The starting design was an antibody Fv modelled against the strands and adjoining loops of a GIN domain-containing protein from Xanthomonadaceae.

Target sequence, possibly a single domain of the protein: LVGSGDLKAREVHGAAEVAKVQSGEIKLHGVAGNIKIGTIGSGDVDIRDVQGNVNVESVASGALNVRKVRGDLSVAHKGSGDIDVSEVSGSTRVPTDK

Starting design: VH: QVQLVQSGAEVKKPGASVKVSCKASGYDFTYSSMHWVRQAPGQGLEWIGKIWSPSGETHFNQKFEDRATLTVDRSTSTVYMELSSLRSEDTAVYYCAKRDPGALAYWGQGTTVTVSS VL: DIQMTQSPSSLSASVGDRVTITCRTSGNVYSKVAWYQQKPGKAPKLLIYNANTLQDAVPSRFSGSGSGTDYTLTISSLQPEDFATYYCQHYYDSPFTFGGGTKVEIK

Predicted starting complex, target first:
């Protein structure tokens, strides 16, 4: 859980899991394993250079920026916020039918 | 390196429409959003709206909902902003801009639209 | 809609002066505040985001502070190239809104 505070992490050797990002800012750069994020509320999440998969359950009004993922990327739900994704080696699944 | 290059200046009469383009490079346009902001002469900045490239989904400032249209051409990495039923108060510089991740970190050079009778 | 009230609307200062610009919001924006610099004929340039984080390549004389509804941009030692108009902006929720701007003139 990350409330309105910030989290910065670099060179994470394993996986990272964040249940909720409310209004804070999350930076995850250089992650060896998988990343799993539950809900992004109004906060901003920047993910870069991931060797595993990135899975995000929902993005409400905030922003999700993801770059350089060697595995797959998925975002299950998107509200009014922004999602920006690039350089995913595996599959990219984002809400596109809305 | 992210770049946003906009179409050239436009002069229009009241009642007409204008369509401004914004060509993006340096990132994956297909999975991105683009924002639009305008600035009337001697005035501040005003957010118009945004478009999500994969679906074409848009959100607008309520002020512009009736007259503004945003579209994408994914094959050319270009977003178009069209404003219809132009009035003299629509005279402004129109900018496209991109979040990274939250604030508008990248801006086009601006497109001057002049509405005169 | 959240309104951004920026003050002062203009100021004059000498090279080397400390300059402070404030921005008050009509509701809590949870530090989702950016500051932009704009020179005549140019697009805005992002200086500060998340209220207090300096954008890459921006000189360290610029700093931001604040929380809740009160936010501040500070230029610690004004330089001739800092002549410009400055805008605050929130990006907490739609619509994004900007302050009215502060024109900084150097004597």
């Amino acid at each position: 859980l990350v409330g309105s505070g910030d989290l910065k992490a670099r060179e994470v050797h394993g996986a990272a899991e964040v249940a909720k990002v409310q209004s804070g800012e999350i930076k995850l750069h250089g992650v060896a394993g998988n990343i799993k994020i539950g809900t992004i509320g109004s906060g901003d999440v920047d993910i870069r250079d991931v060797q595993g998969n990135v899975n995000v359950e929902s993005v409400a009004s905030g922003a999700l920026n993801v770059r350089k993922v060697r595995g797959d990327l998925s975002v299950a739900h998107k509200g009014s916020g922004d999602i920006d994704v690039s350089e995913v080696s595996g599959s990219t699944r984002v809400p596109t039918d809305k | 390196q992210v770049q946003l290059v906009q179409s050239g200046a436009e002069v229009k009469k009241p009642g007409a429409s204008v369509k401004v383009s914004c060509k993006a490079s340096g990132y994956d346009f297909t999975y991105s959003s683009m924002h639009w902001v305008r600035q009337a002469p001697g005035q501040g900045l005003e957010w118009i709206g945004k478009i999500w490239s994969p679906s074409g989904e848009t959100h607008f400032n309520q002020k512009f909902e009736d007259r503004a249209t945003l579209t994408v051409d994914r094959s050319t990495s270009t977003v178009y902003m069209e404003l219809s039923s132009l009035r003299s108060e629509d005279t402004a510089v129109y900018y496209c801009a991109k979040r990274d991740p939250g604030a508008l970190a990248y801006w086009g050079q601006g497109t001057t639209v002049t509405v005169s009778s | 809609d959240i309104q951004m009230t920026q003050s002062p609307s203009s100021l004059s200062a000498s090279v080397g002066d400390r300059v402070t610009i404030t921005c008050r919001t009509s509701g809590n924006v949870y530090s989702k505040v950016a500051w932009y610099q704009q020179k005549p004929g140019k697009a805005p340039k992002l200086l500060i985001y998340n209220a207090n984080t300096l954008q890459d390549a921006v000189p360290s004389r610029f700093s931001g502070s604040g929380s809740g509804t009160d936010y501040t941009l500070t230029i610690s030692s004004l330089q001739p190239e800092d002549f410009a108009t400055y805008y605050c902006q929130h990006y907490y929720d739609s619509p994004f809104t900007f302050g009215g701007g502060t024109k900084v003139e150097i004597k």

All structures and outcomes here were computed, and none was confirmed by experiment. Binder residues carry H: or L: for the heavy or light chain, target residues have no prefix, and numbering runs sequentially along each chain rather than following an antibody scheme.

CDR-H1 lay along the target strand running from Asp82 to Ser86, while CDR-H2 reached Lys78, Ser80 and the loop around Val94. CDR-H3 faced Asp44, Asp46, Arg48, Asp82 and Asp84. The light chain sat alongside, over Ser23, Glu25 and Ser42. Each round made substitutions in the best design so far, called the parent.

Round 1 made H:p.Arg99Thr in CDR-H3, and predicted affinity fell sharply. The arginine had formed salt bridges with Asp44 and Asp82, whereas the variant could not be placed reliably on the target. Threonine is short and neutral, so it probably could neither span these carboxylates nor offset their charge.

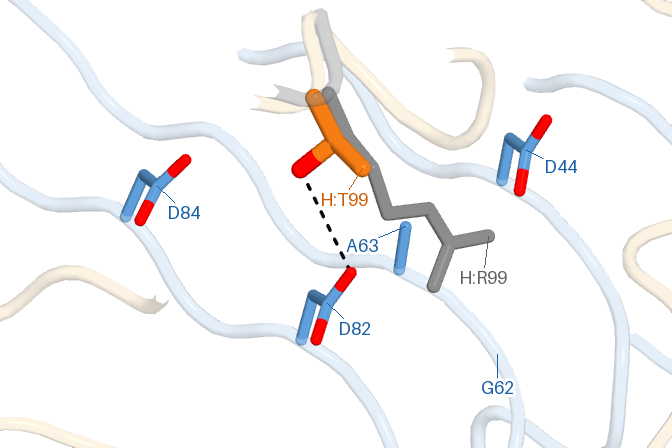
H:p.Arg99Thr is shown near Asp44, Asp82 and Asp84, with the old side chain gray, the new one orange and target residues blue. Here and below, any dashes link polar atoms that lie close in one sampled model; the description keeps to bonds found in a majority of the models.

In round 2, H:p.Ser33Asn in CDR-H1 scored about level with the parent. Serine had hydrogen-bonded to Asp82; asparagine bonded to the backbone of Ile83 instead, while still resting against Asp82 and keeping the main-chain bond to Asp84. This looked like an even trade of polar contacts, and the parent was retained.

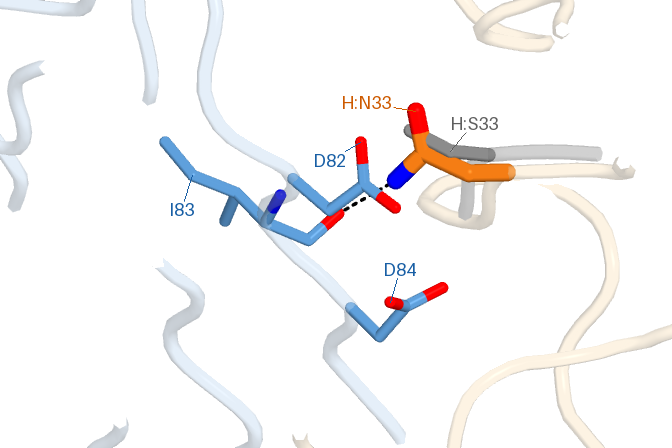
H:p.Ser33Asn is shown beside Asp82, Ile83 and Asp84.

Round 3 combined H:p.Tyr31Asn and H:p.Ser32Asp in CDR-H1, and the variant was predicted to bind far more weakly. The tyrosine had lain against Val85, Thr92 and Val94, while the serine only grazed Ile83 and Asp84. No dependable pose emerged. Lost nonpolar packing and added charge near Asp84 were both plausible causes, which this round could not separate.

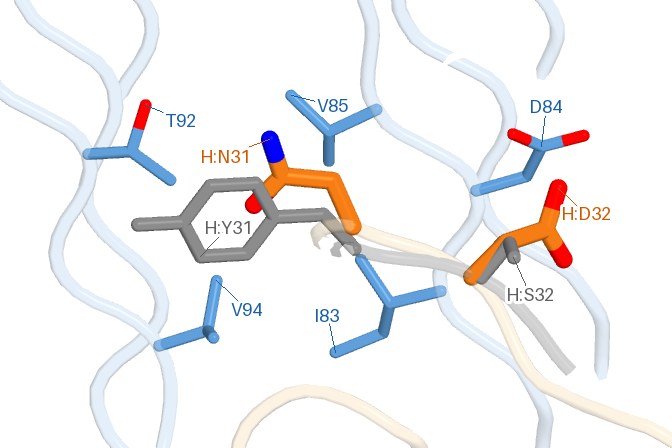
H:p.Tyr31Asn and H:p.Ser32Asp are shown with Ile83, Asp84, Val85, Thr92 and Val94.

With H:p.Lys98Leu in round 4, predicted affinity fell. This CDR-H3 lysine had paired with Asp84, whereas leucine found no consistent partner, and some CDR-H1 and CDR-H2 contacts also disappeared. A hydrocarbon side chain offers a carboxylate no compensation for losing water, which likely made it a poor replacement.

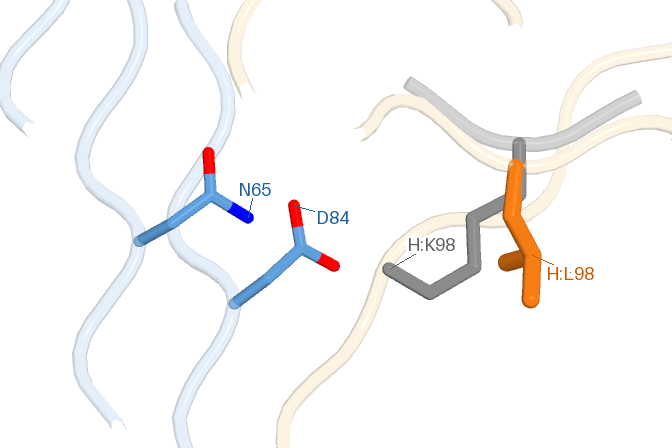
H:p.Lys98Leu is shown near Asn65 and Asp84.

Round 5 tried L:p.Tyr92Gln in CDR-L3 and left predicted affinity essentially unchanged. Ring packing against Ser42 gave way to a hydrogen bond with the same residue, and neighbouring L:Asp93 picked up contacts with Ser61 and Ser80. This polar spot apparently accepted either arrangement, and the tyrosine stayed.

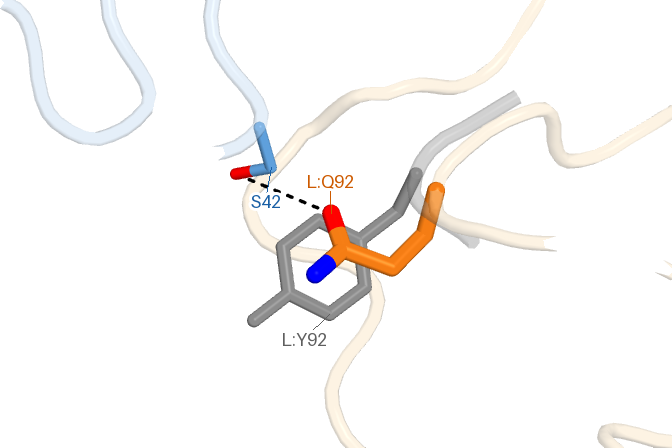
L:p.Tyr92Gln is shown next to Ser42.

H:p.Asp100Asn, made in CDR-H3 in round 6, scored about the same as the parent. The aspartate had formed a salt bridge with Arg48 but also sat close to the like charge of Asp46. Asparagine kept only the hydrogen bond to Asn65. Removing an attraction and a repulsion together may have cancelled out, and the substitution was not kept.

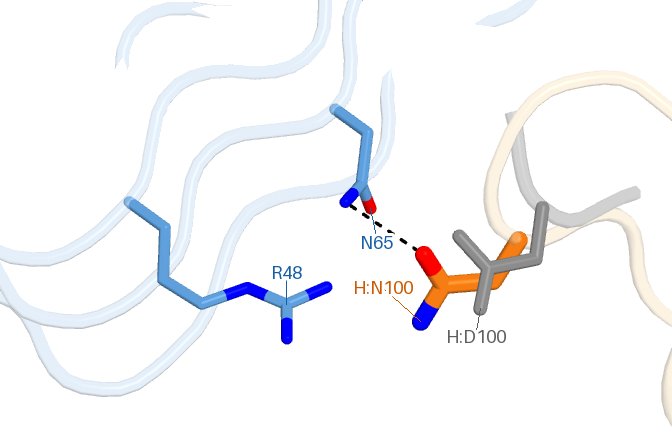
H:p.Asp100Asn is shown with Arg48 and Asn65.

Round 7 introduced H:p.Pro101Val in the same loop, and predicted affinity held steady. Proline had rested on Asp44; valine leaned on Asp46, and H:Asp100 lost its bond to Asn65. Moving a small nonpolar contact between acidic residues seemed to offer little, so the starting design remained the parent.

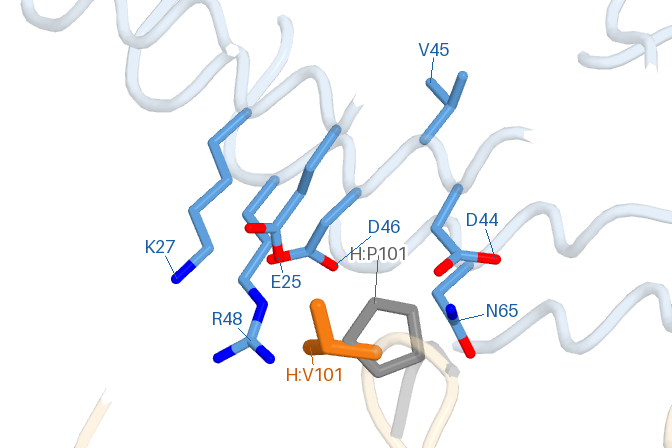
H:p.Pro101Val is shown among Asp44, Asp46, Arg48 and Asn65.

In round 8, the CDR-H2 variant H:p.Ser55Asn was predicted to bind more tightly. Serine had simply touched Thr96, whereas asparagine also hydrogen-bonded to its backbone. Nearby, H:Trp52 moved its hydrogen bond from the backbone of Pro95 to that of Ile83 and settled against Pro95. The longer reach of the amide, perhaps helped by this adjustment, probably secured the target loop better. The variant became the parent.

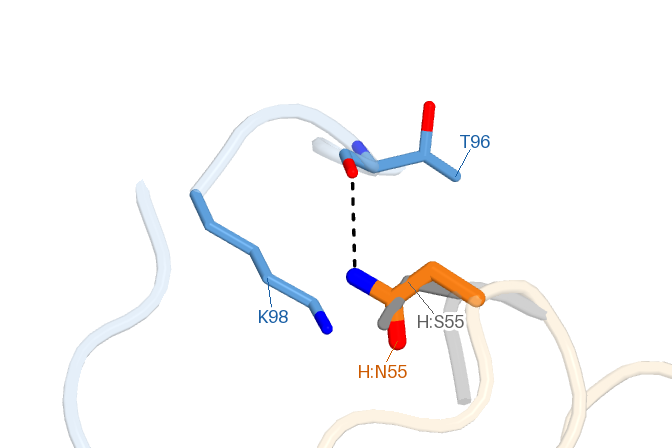
H:p.Ser55Asn is shown with the target's Thr96 and Lys98.

Round 9 made H:p.Tyr31Glu, which scored far below the new parent. Besides packing against Val85, Thr92 and Val94, the tyrosine had paired its backbone with that of Val85. The variant's placement was too uncertain to read contacts from, but putting a carboxylate on a largely nonpolar patch beside an acidic strand was likely costly.

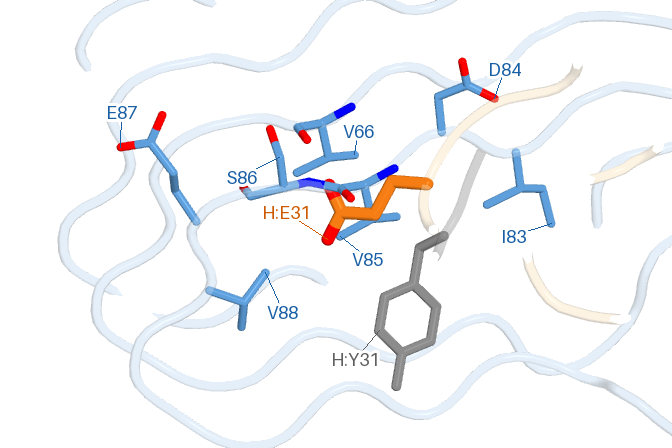
H:p.Tyr31Glu is laid onto the earlier design's pose near Asp84, Val85 and Glu87.

Round 10 tested H:p.Ser32Asp alone, and predicted affinity fell steeply. Serine had made only glancing contact with Ile83 and Asp84, yet the aspartate variant had no trustworthy pose. A larger, negative side chain may have been crowded there or repelled by Asp84. This substitution could have sufficed to explain round 3, although that did not show asparagine at H:31 to be harmless.

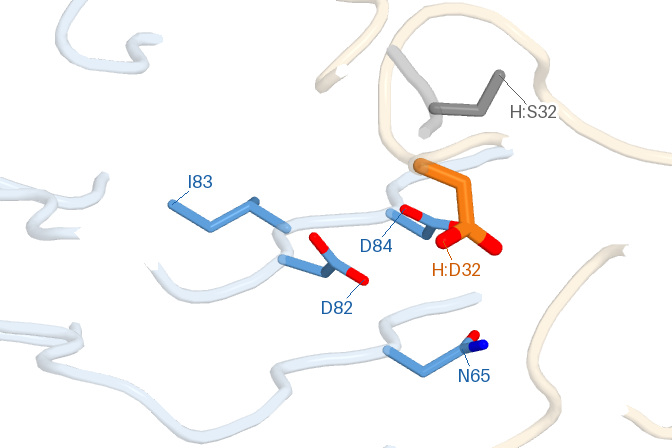
H:p.Ser32Asp is laid onto the earlier design's pose beside Asn65, Asp82, Ile83 and Asp84.

With H:p.Tyr31Ile in round 11, predicted affinity rose. Isoleucine preserved both the backbone pairing with Val85 and the packing against Val85, Thr92 and Val94. Elsewhere, H:Trp52 gained contact with Thr96, and H:Asn55 with the target's Lys98. The unchanged partners at H:31 did not explain the gain, though a compact, branched hydrocarbon may have fitted the patch better than tyrosine while avoiding glutamate's charge. The substitution was carried forward alongside H:Asn55.

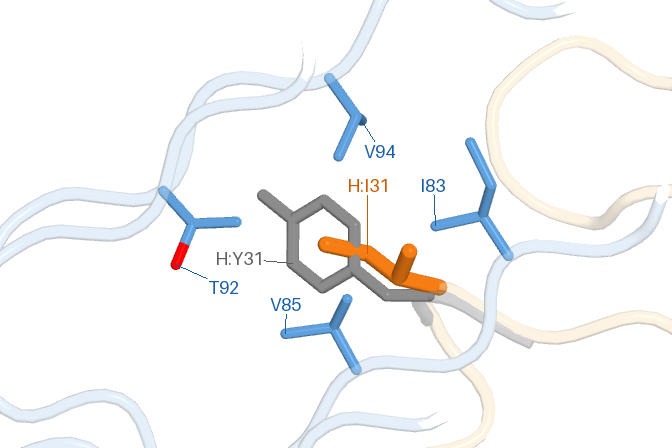
H:p.Tyr31Ile is shown with Ile83, Val85, Thr92 and Val94.

Round 12 placed L:p.Lys32Ser in CDR-L1, giving a variant expected to be a much weaker binder. Lysine had linked the backbone of Ser23 to the carboxylate of Asp44, and without it the complex could not be modelled with confidence. Serine presumably lacked both the length and the charge for that role.

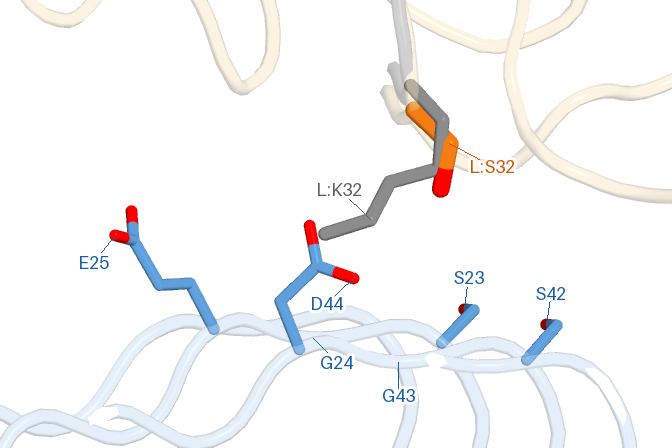
L:p.Lys32Ser is shown near Ser23, Gly24, Glu25 and Asp44.

In round 13, H:p.Asp28Gln in CDR-H1 scored on a par with the parent. Aspartate had touched only Ser86, while glutamine also reached Glu87 and bonded to its backbone. Such bonds at the edge of an interface compete with water, which may be why the added contacts brought no clear benefit. The parent stood.

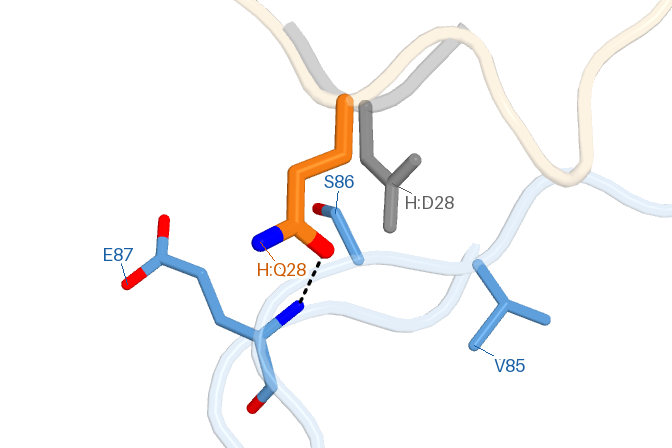
H:p.Asp28Gln is shown alongside Val85, Ser86 and Glu87.

Round 14 paired H:p.Ser33Asn with the framework substitution L:p.Tyr49Glu, and the result scored above the parent. As before, H:Asn33 exchanged the hydrogen bond to Asp82 for one to the Ile83 backbone, but now its side chain also bonded to Asp84. L:Glu49 lost the tyrosine's hydrogen bond to Lys27 and sat near the like charge of Glu25, so its contacts suggested no benefit. Elsewhere, CDR-H3 gained packing against Asp82 and Asp46 but lost its bond to Asn65, and H:Asn55 let go of the target's Lys98.

Neither substitution could take the credit: the asparagine had been neutral on an earlier parent, and the glutamate had not been tried alone. Both passed into the new parent.

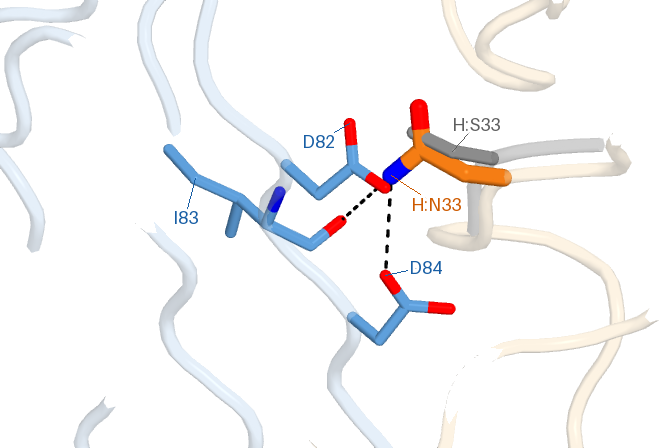
H:p.Ser33Asn is shown against Asp82, Ile83 and Asp84.

Round 15 tried H:p.Asp28Ser, with no appreciable change in predicted affinity. Serine lay against Ser86 just as aspartate had. Together with the glutamine result, this suggested that neither charge nor length mattered much among these polar residues, and the aspartate was retained.

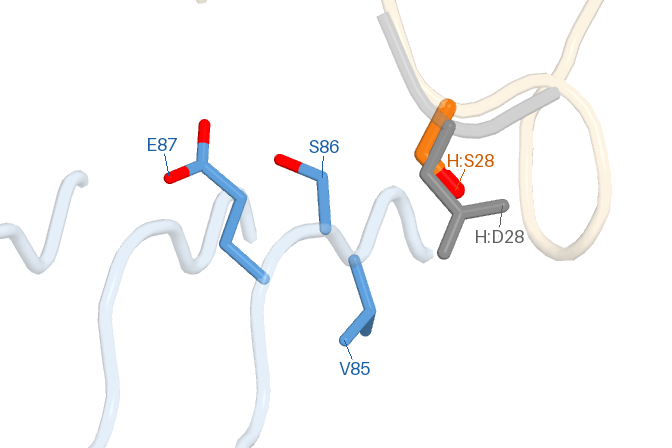
H:p.Asp28Ser is shown with Val85, Ser86 and Glu87.

Round 16 combined H:p.Trp52Tyr and H:p.Arg99Trp, and the variant scored far below the parent. H:Trp52 had nestled among Lys78, Ile83, Val94, Pro95 and Thr96 while bonding to the Ile83 backbone, and H:Arg99 had bridged Asp44 and Asp82. No reliable pose was found. Tyrosine may have covered too little surface, and losing the arginine's charge echoed round 1, but their separate effects remained unknown.

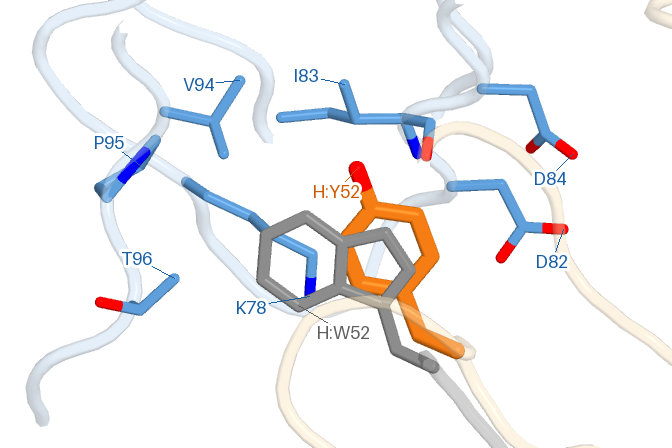
H:p.Trp52Tyr is laid onto the earlier design's pose among Lys78, Ile83, Val94, Pro95 and Thr96.

The best design overall came from round 14 and carried H:p.Tyr31Ile, H:p.Ser33Asn, H:p.Ser55Asn and L:p.Tyr49Glu. It was predicted to bind far more tightly than the starting design, with a confidently modelled interface.

Final design: VH: QVQLVQSGAEVKKPGASVKVSCKASGYDFTISNMHWVRQAPGQGLEWIGKIWSPNGETHFNQKFEDRATLTVDRSTSTVYMELSSLRSEDTAVYYCAKRDPGALAYWGQGTTVTVSS VL: DIQMTQSPSSLSASVGDRVTITCRTSGNVYSKVAWYQQKPGKAPKLLIENANTLQDAVPSRFSGSGSGTDYTLTISSLQPEDFATYYCQHYYDSPFTFGGGTKVEIK

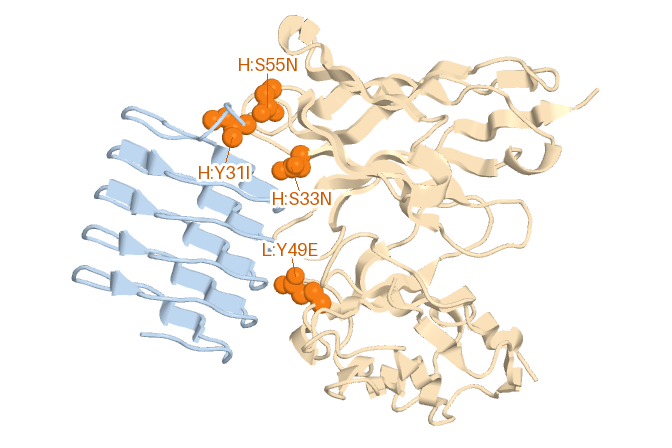
The whole final complex is shown with the target pale blue, the binder pale orange and the side chains that differ from the start as orange spheres.

Taken together, the predictions favored long, positive side chains facing the target's aspartates: H:Arg99 between Asp44 and Asp82, L:Lys32 at Asp44, and H:Lys98 at Asp84. Beside that acidic surface they favored nonpolar packing, with isoleucine at H:31 against Val85, Thr92 and Val94. Tryptophan at H:52 made broad contact nearby, although its role was never isolated. Asparagine at H:55 suited the backbone of Thr96, while H:Asn33 and L:Glu49 were favored only as a pair. H:His35 and H:Lys50 also engaged Asp82 but were never varied.

Positions H:28, H:100, H:101 and L:92 tolerated the substitutions tried, and extra contacts there did not raise predicted affinity. The changes to avoid, according to the predictions, were removing the positive charge at H:98, H:99 or L:32 and placing an acidic side chain at H:31 or H:32, where CDR-H1 ran along the target's acidic strand.